Designing an antibody against a YgiT-type zinc finger protein

The target was the YgiT-type zinc finger protein from Xaviernesmea rhizosphaerae: MLAKAPRLSTANEFGALIRVRCHGCRTRRHYRPLDLIAVFDNIPVLDLAPRFRCQKCSSAEFVQAEIWLPWPNEWPGLEIRELVRVDTVRRPVWKDVKV

The starting antibody Fv, with heavy (H:) and light (L:) chains each numbered sequentially, was: VH: EVKLHQSGAELVNPGASVKISCKAPGYTSDVLIIEWVKQRPGHGLEWIGEIFIQLGVINYNEKFKDKATFTADTSSNTAYMQLSSLTSDDSAVYYCAKRPEFYWGQGTTVTVSS VL: DIELTQSPSSMYASLGERVTITCKASQDIGGYLNWFQQKPGKSPKTLIYHANKLNDGVPSRFSGSGSGQDYSLIISSLEFEDMGIYYCLQLYSPPPTFGGGTKLELK

Structure prediction before any mutation:
Amino acid sequence: MLAKAPRLSTANEFGALIRVRCHGCRTRRHYRPLDLIAVFDNIPVLDLAPRFRCQKCSSAEFVQAEIWLPWPNEWPGLEIRELVRVDTVRRPVWKDVKV
Amino acid sequence: EVKLHQSGAELVNPGASVKISCKAPGYTSDVLIIEWVKQRPGHGLEWIGEIFIQLGVINYNEKFKDKATFTADTSSNTAYMQLSSLTSDDSAVYYCAKRPEFYWGQGTTVTVSS
Amino acid sequence: DIELTQSPSSMYASLGERVTITCKASQDIGGYLNWFQQKPGKSPKTLIYHANKLNDGVPSRFSGSGSGQDYSLIISSLEFEDMGIYYCLQLYSPPPTFGGGTKLELK
């Protein structure tokens, strides 16, 4: 057994992708690890599944994330969900003080 | 250059198991993919499978999935291959190699007694 | 599985001669082909990876060419140390597979 669960950065160093699947609706998506780091920071791959919701499943189906390194014959035509940007919004936090 | 060192030759009885090691001493990269290859006269070279040491991902050749079991020790950059239920067909030289260039280990000869 | 057919299966050549060894794949493998040499009693040594890239420490007299299904290993001027068996290996589609080898001997 590995000393610790592999992180997104380790998957990136191997040139791997992250496959996120919904078992209920049999959908799957492929992500670049660097894109997921930009969204969630450099977390373990095991911690990704709770961060995703299946958009097509009407029931409470379990989402699974796994590391996948495609063989060269699998790369052509592969669909990747690509990060466009991460938006930042201002959210003020106030407190009352007595002068 | 990666230097791969394999464990020594094995003489074993039919039905037994053997565990071969492949170590990359001094290797400091966080990316180590170890390939296992079988070579015997008259049968050429056969890919057994691979292990992504730091990821724990394992890919077996379907032909060997019931014969070989891969493990690894990430802290020592050592990969292991266990061969089970040995028969005379398992007598061979077994190599490890580091992908992508296939830097090869020195080989481990396994001889299954008749 | 992708089959690799090497030609010739064996050959004799003289010192200084240009040697060409071929490897034909049963389908297009996109240049994901390695060449390696094995001397009797020794472990393999990779010469060329990704069809035409010379591995570190390999003499420049070795080169690789080809694309699609057809690949060649070329030794521009044969030396004594080049005797041995040469293999091709495809890394395009699982399982990786090996050619049958080409035995190169001095005349």

All structures and outcomes here were computed, so experiments might show something different.

Round 1 tried H:I53→Y/L:Y92→T. H:I53 had no stable contact, while L:Y92 lay against target P72 and N73, sharing a backbone hydrogen bond with the latter. Upon these swaps, the complex was predicted to form less readily. H:Y53 found no partner. L:T92 added a hydrogen bond to N73 but left P72, and L:S93 lost its own bond to N73, possibly a poor trade.

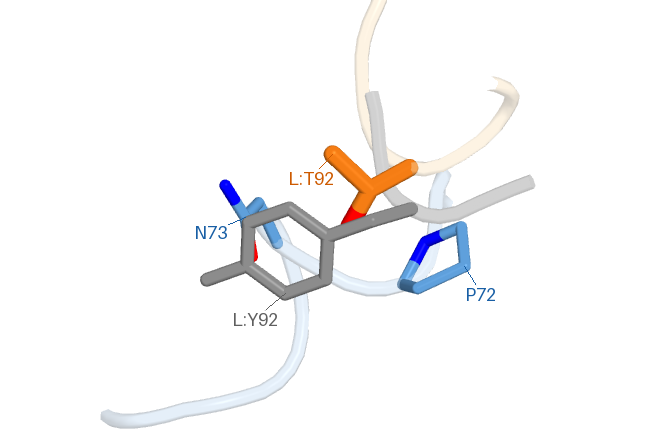
L:Y92→T beside target P72 and N73, with the old side chain gray, the new one orange and target residues blue. The close-ups each come from a single predicted structure, whose polar contacts are dashed; only those that persist from model to model count as bonds in the text.

Round 2 tried L:Y32→E/L:Y92→F/L:P96→A. Both tyrosines touched target P72, L:Y92 also held N73, and the proline rested on target W71. With these introduced, predicted binding weakened. Glutamate and phenylalanine preserved the contacts, but alanine hardly reached W71. Looser packing there, or a charge beside nonpolar P72, may have been responsible.

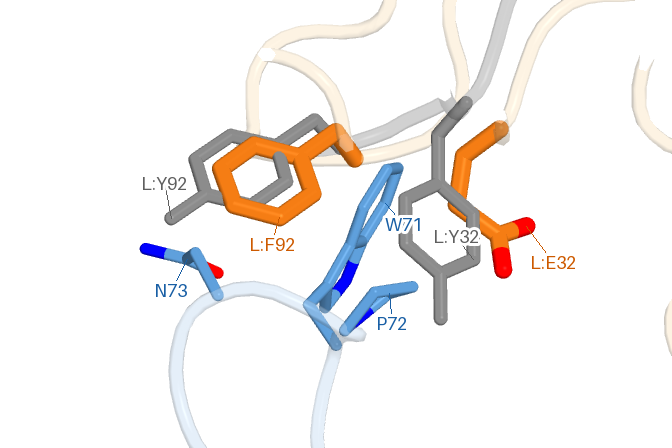
L:Y92→F and L:Y32→E with target W71, P72 and N73.

Round 3 tried L:L91→M/L:P94→W. The leucine grazed target W71 and P72, and the proline sat against W71. The modelled interaction suffered. Both new residues pressed on W71, but framework residue H:W47 lost it, suggesting that the added bulk crowded out an existing partner.

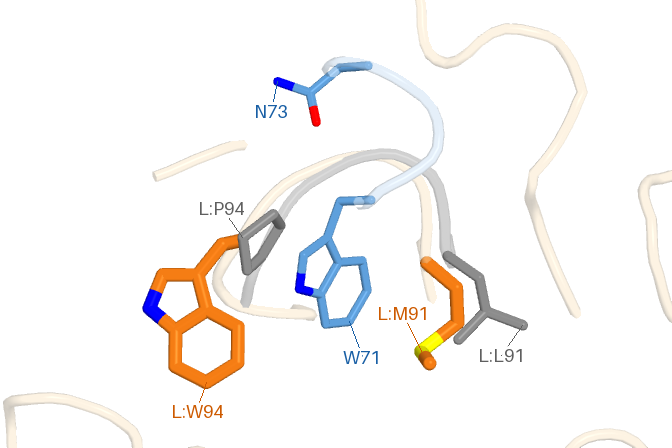
L:P94→W and L:L91→M with target W71 and N73.

Round 4 tried H:G56→L/L:Y32→V. The glycine had no lasting contact, and the tyrosine leaned on target P72. The complex was predicted to form about as readily, so the start remained the running best. Leucine gained no contact, while valine still met P72, perhaps supplying enough nonpolar surface to stand in for the ring.

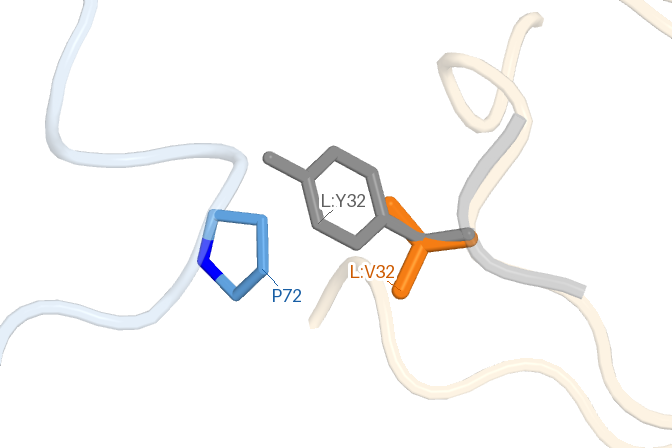
L:Y32→V beside target P72.

Round 5 tried H:D30→S/L:L91→Q. The aspartate lay near target E13, also negatively charged, and the leucine skimmed target W71 and P72. With both swaps in, computed binding stayed about the same, and neither was kept. Serine hydrogen-bonded to E13, while glutamine remained at the margin. Relieving the apparent repulsion seemed to matter little, unless the other swap masked it.

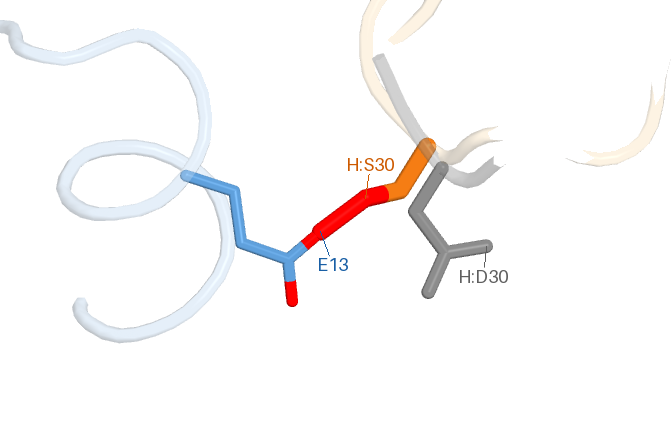
H:D30→S beside target E13.

Round 6 tried H:L32→F/H:L55→M/L:Y92→E. H:L32 brushed target F14, H:L55 nestled among target P6, T10, F14 and I67, and L:Y92 held target P72 and N73. The predicted interaction suffered. The binder shifted, placing methionine against target V45, L46, E66 and I67. H:F32 had no firm contact, L:E92 lost P72, and H:W47 left target W71. Contacts gained elsewhere apparently did not compensate.

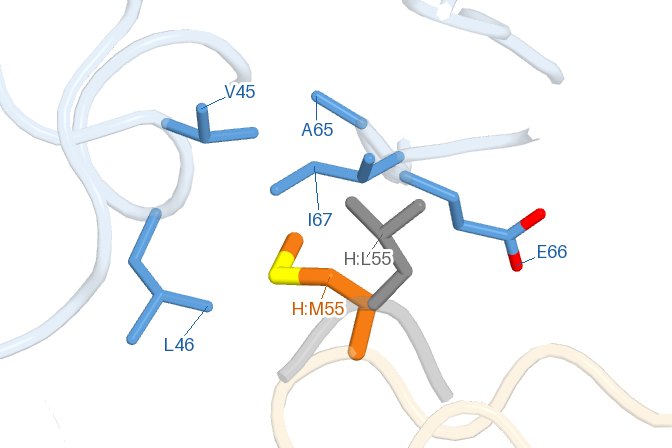
H:L55→M with target V45, L46, A65, E66 and I67, the old binder overlaid on the new pose.

Round 7 tried H:E50→D/L:Y32→N. The glutamate only just reached target W71, and the tyrosine lay on target P72. Upon this change, the modelled complex formed less readily. Aspartate and asparagine made much the same contacts, which left the decline unexplained.

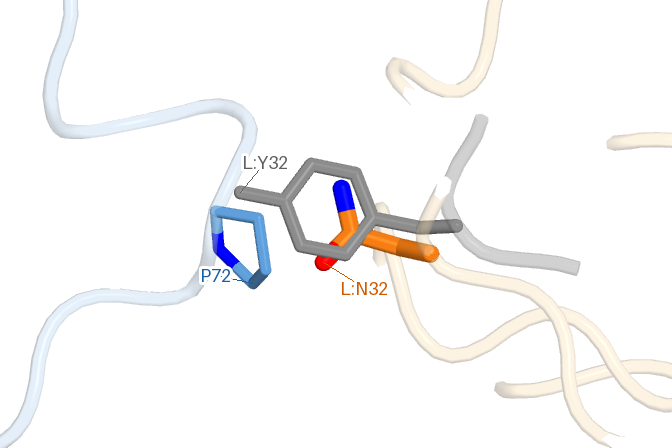
L:Y32→N beside target P72.

Round 8 tried H:G56→L/L:P94→K. The glycine had no regular partner, and the proline touched target W71. With these introduced, predicted binding improved, and the variant became the running best. Leucine grazed target K4, while lysine stayed against W71, plausibly through its long hydrocarbon stem. H:E50 gained a hydrogen bond to W71, L:L91 closed in on that ring, and H:V57 met target I67. These gains may have outweighed H:W47 leaving W71 and H:L55 leaving target P6, though neither swap was tested alone.

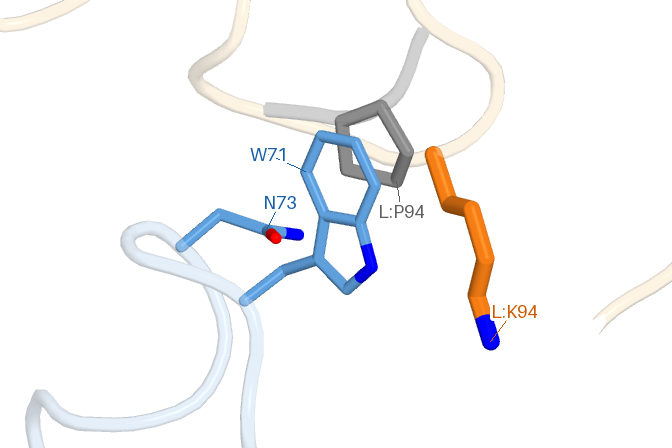
L:P94→K with target W71 and N73.

Round 9 tried H:V31→L/L:S93→A/L:P96→A. The valine touched target F14, the serine hydrogen-bonded to target N73, and the proline met target W71. The computed interaction benefited, and all three swaps joined the running best. Each new residue kept its partner, although the serine's hydrogen bond was gone. H:W47 regained W71 and H:L56 reached target P6, while H:F52 lost F14. Better nonpolar fit overall was a plausible cause, but L:P96→A had also featured in round 2's decline, so no single swap could be credited.

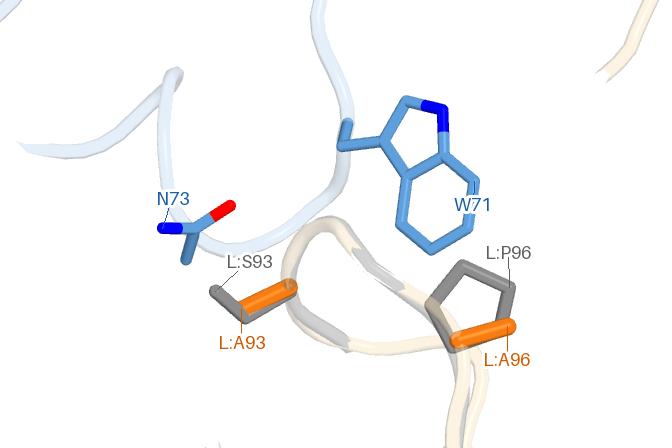
L:S93→A and L:P96→A with target W71 and N73.

Round 10 tried H:D30→V/L:Y32→V/L:K94→V. The aspartate skimmed target F14, the tyrosine met target P72, and the lysine lay along target W71, by now also forming a salt bridge with target E74. The complex was predicted to form far less readily. H:V30 had no stable contact, and the light-chain valines kept P72 and W71 without the bridge. Losing lysine's reach and charge to a short, branched residue may have contributed.

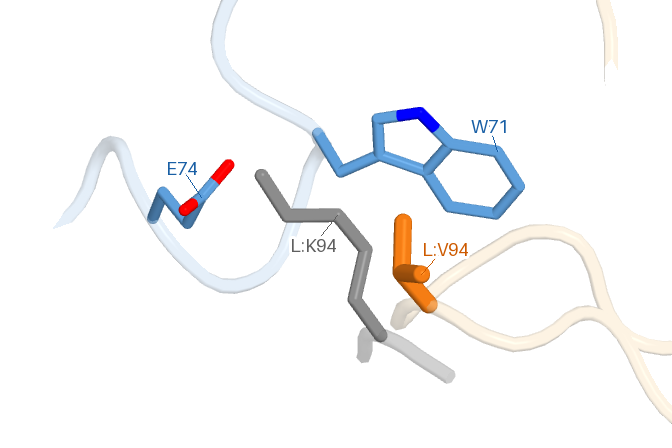
L:K94→V with target W71 and E74.

Round 11 tried H:N59→I/L:Y92→I/L:K94→L. The asparagine brushed target W71, the tyrosine held target P72 and N73, and the lysine engaged W71 and target E74. With these in place, expected binding weakened sharply. The variant could not be placed reliably on the target, so its contacts were unknown. Disturbing two contact points in one light-chain loop may have been too much.

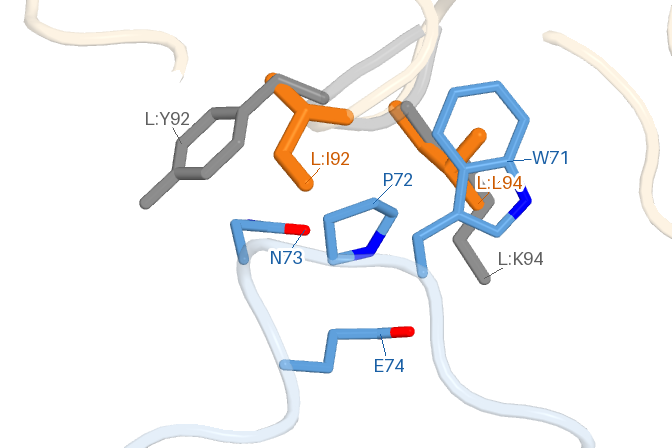
L:Y92→I and L:K94→L overlaid on the earlier pose, with target W71, P72, N73 and E74.

Round 12 tried H:D30→G/H:Q54→N. The aspartate grazed target F14, and the glutamine rested against it. The modelled interaction suffered. Both contacts persisted and offered no clear explanation, though shorter asparagine might have covered the ring less well, or glycine loosened its loop.

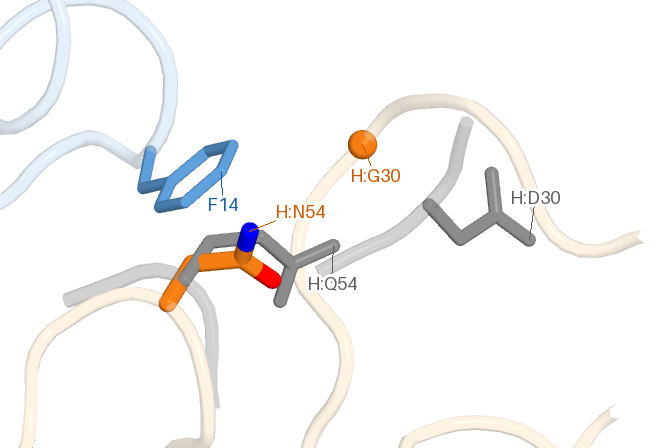
H:Q54→N and H:D30→G beside target F14.

Round 13 tried H:S29→P/H:Q54→N. The serine touched target F14 lightly, the glutamine more fully. Upon these swaps, the computed complex formed less readily. Proline had no lasting contact, and asparagine stayed on F14. Two declines sharing H:Q54→N cast suspicion on that shortening without proving it.

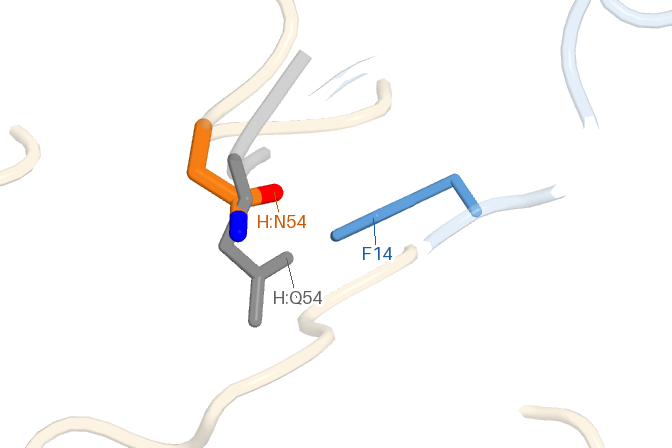
H:Q54→N beside target F14.

Round 14 tried H:F52→I/H:R99→G/L:K94→P. The phenylalanine met target L69, the arginine and lysine touched target W71, and the lysine also paired with target E74. Predicted binding stayed about the same, leaving the running best unchanged. Isoleucine kept L69, glycine lost W71, and proline held W71 without a salt bridge. The bridge thus seemed dispensable here, perhaps because proline supported the loop's shape better than valine or leucine had.

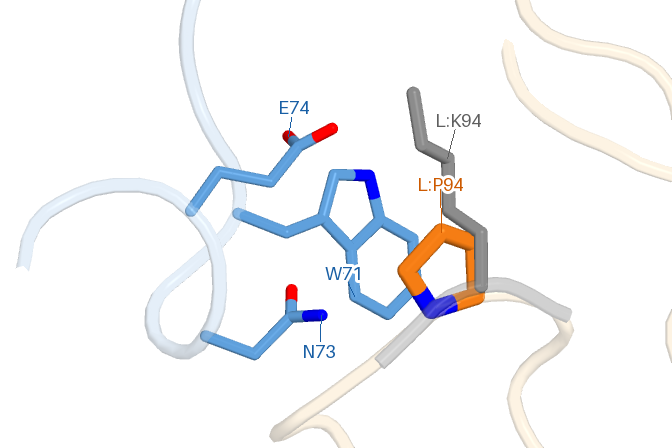
L:K94→P with target W71, N73 and E74.

Round 15 tried H:S29→P/H:F52→I. The serine skimmed target F14, and the phenylalanine leaned on target L69. The modelled interaction was essentially unaffected, and neither swap was kept. Both contacts remained, suggesting that L69 needed a hydrophobic partner but not necessarily an aromatic one.

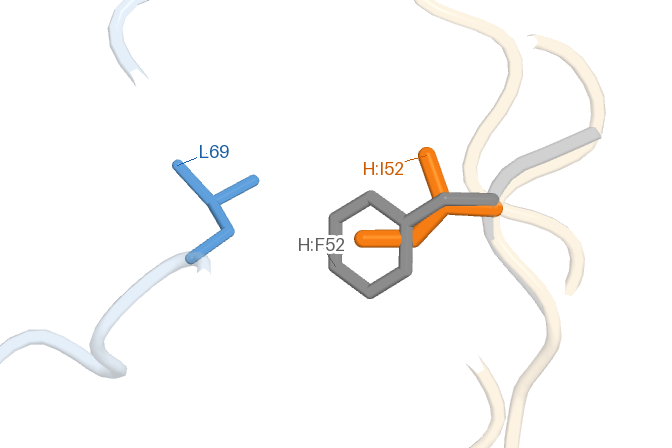
H:F52→I beside target L69.

The overall best came from round 9 and carried H:V31→L/H:G56→L/L:S93→A/L:P94→K/L:P96→A. It was predicted to bind far better than the start, with moderate confidence in its modelled interface.

Its sequence was: VH: EVKLHQSGAELVNPGASVKISCKAPGYTSDLLIIEWVKQRPGHGLEWIGEIFIQLLVINYNEKFKDKATFTADTSSNTAYMQLSSLTSDDSAVYYCAKRPEFYWGQGTTVTVSS VL: DIELTQSPSSMYASLGERVTITCKASQDIGGYLNWFQQKPGKSPKTLIYHANKLNDGVPSRFSGSGSGQDYSLIISSLEFEDMGIYYCLQLYAKPATFGGGTKLELK

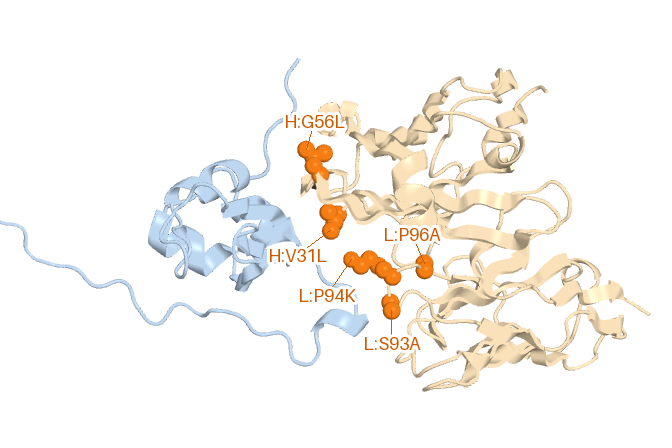
The whole final complex, with the target pale blue, the binder pale orange and side chains differing from the start as orange spheres.

The predictions favored a binder that enclosed target W71, using H:W47, H:R99, L:L91, L:K94 and L:A96 plus a hydrogen bond from H:E50. Lysine at L:94 could also pair with target E74, though proline was workable there. Next door, they favored L:Y32 and L:Y92 against target P72, with the L:Y92 backbone bonded to target N73 and a small L:A93 alongside. A second, largely nonpolar patch of target P6, T10, F14, I67 and L69 suited hydrophobic side chains at H:31, H:52, H:55, H:56 and H:57, with glutamine at H:54.

The changes to avoid, each judged only in combination with others, were replacing L:Y92 or H:L55, shortening H:Q54 or H:E50, putting glutamate or asparagine at L:32, and putting tryptophan, valine or leucine at L:94.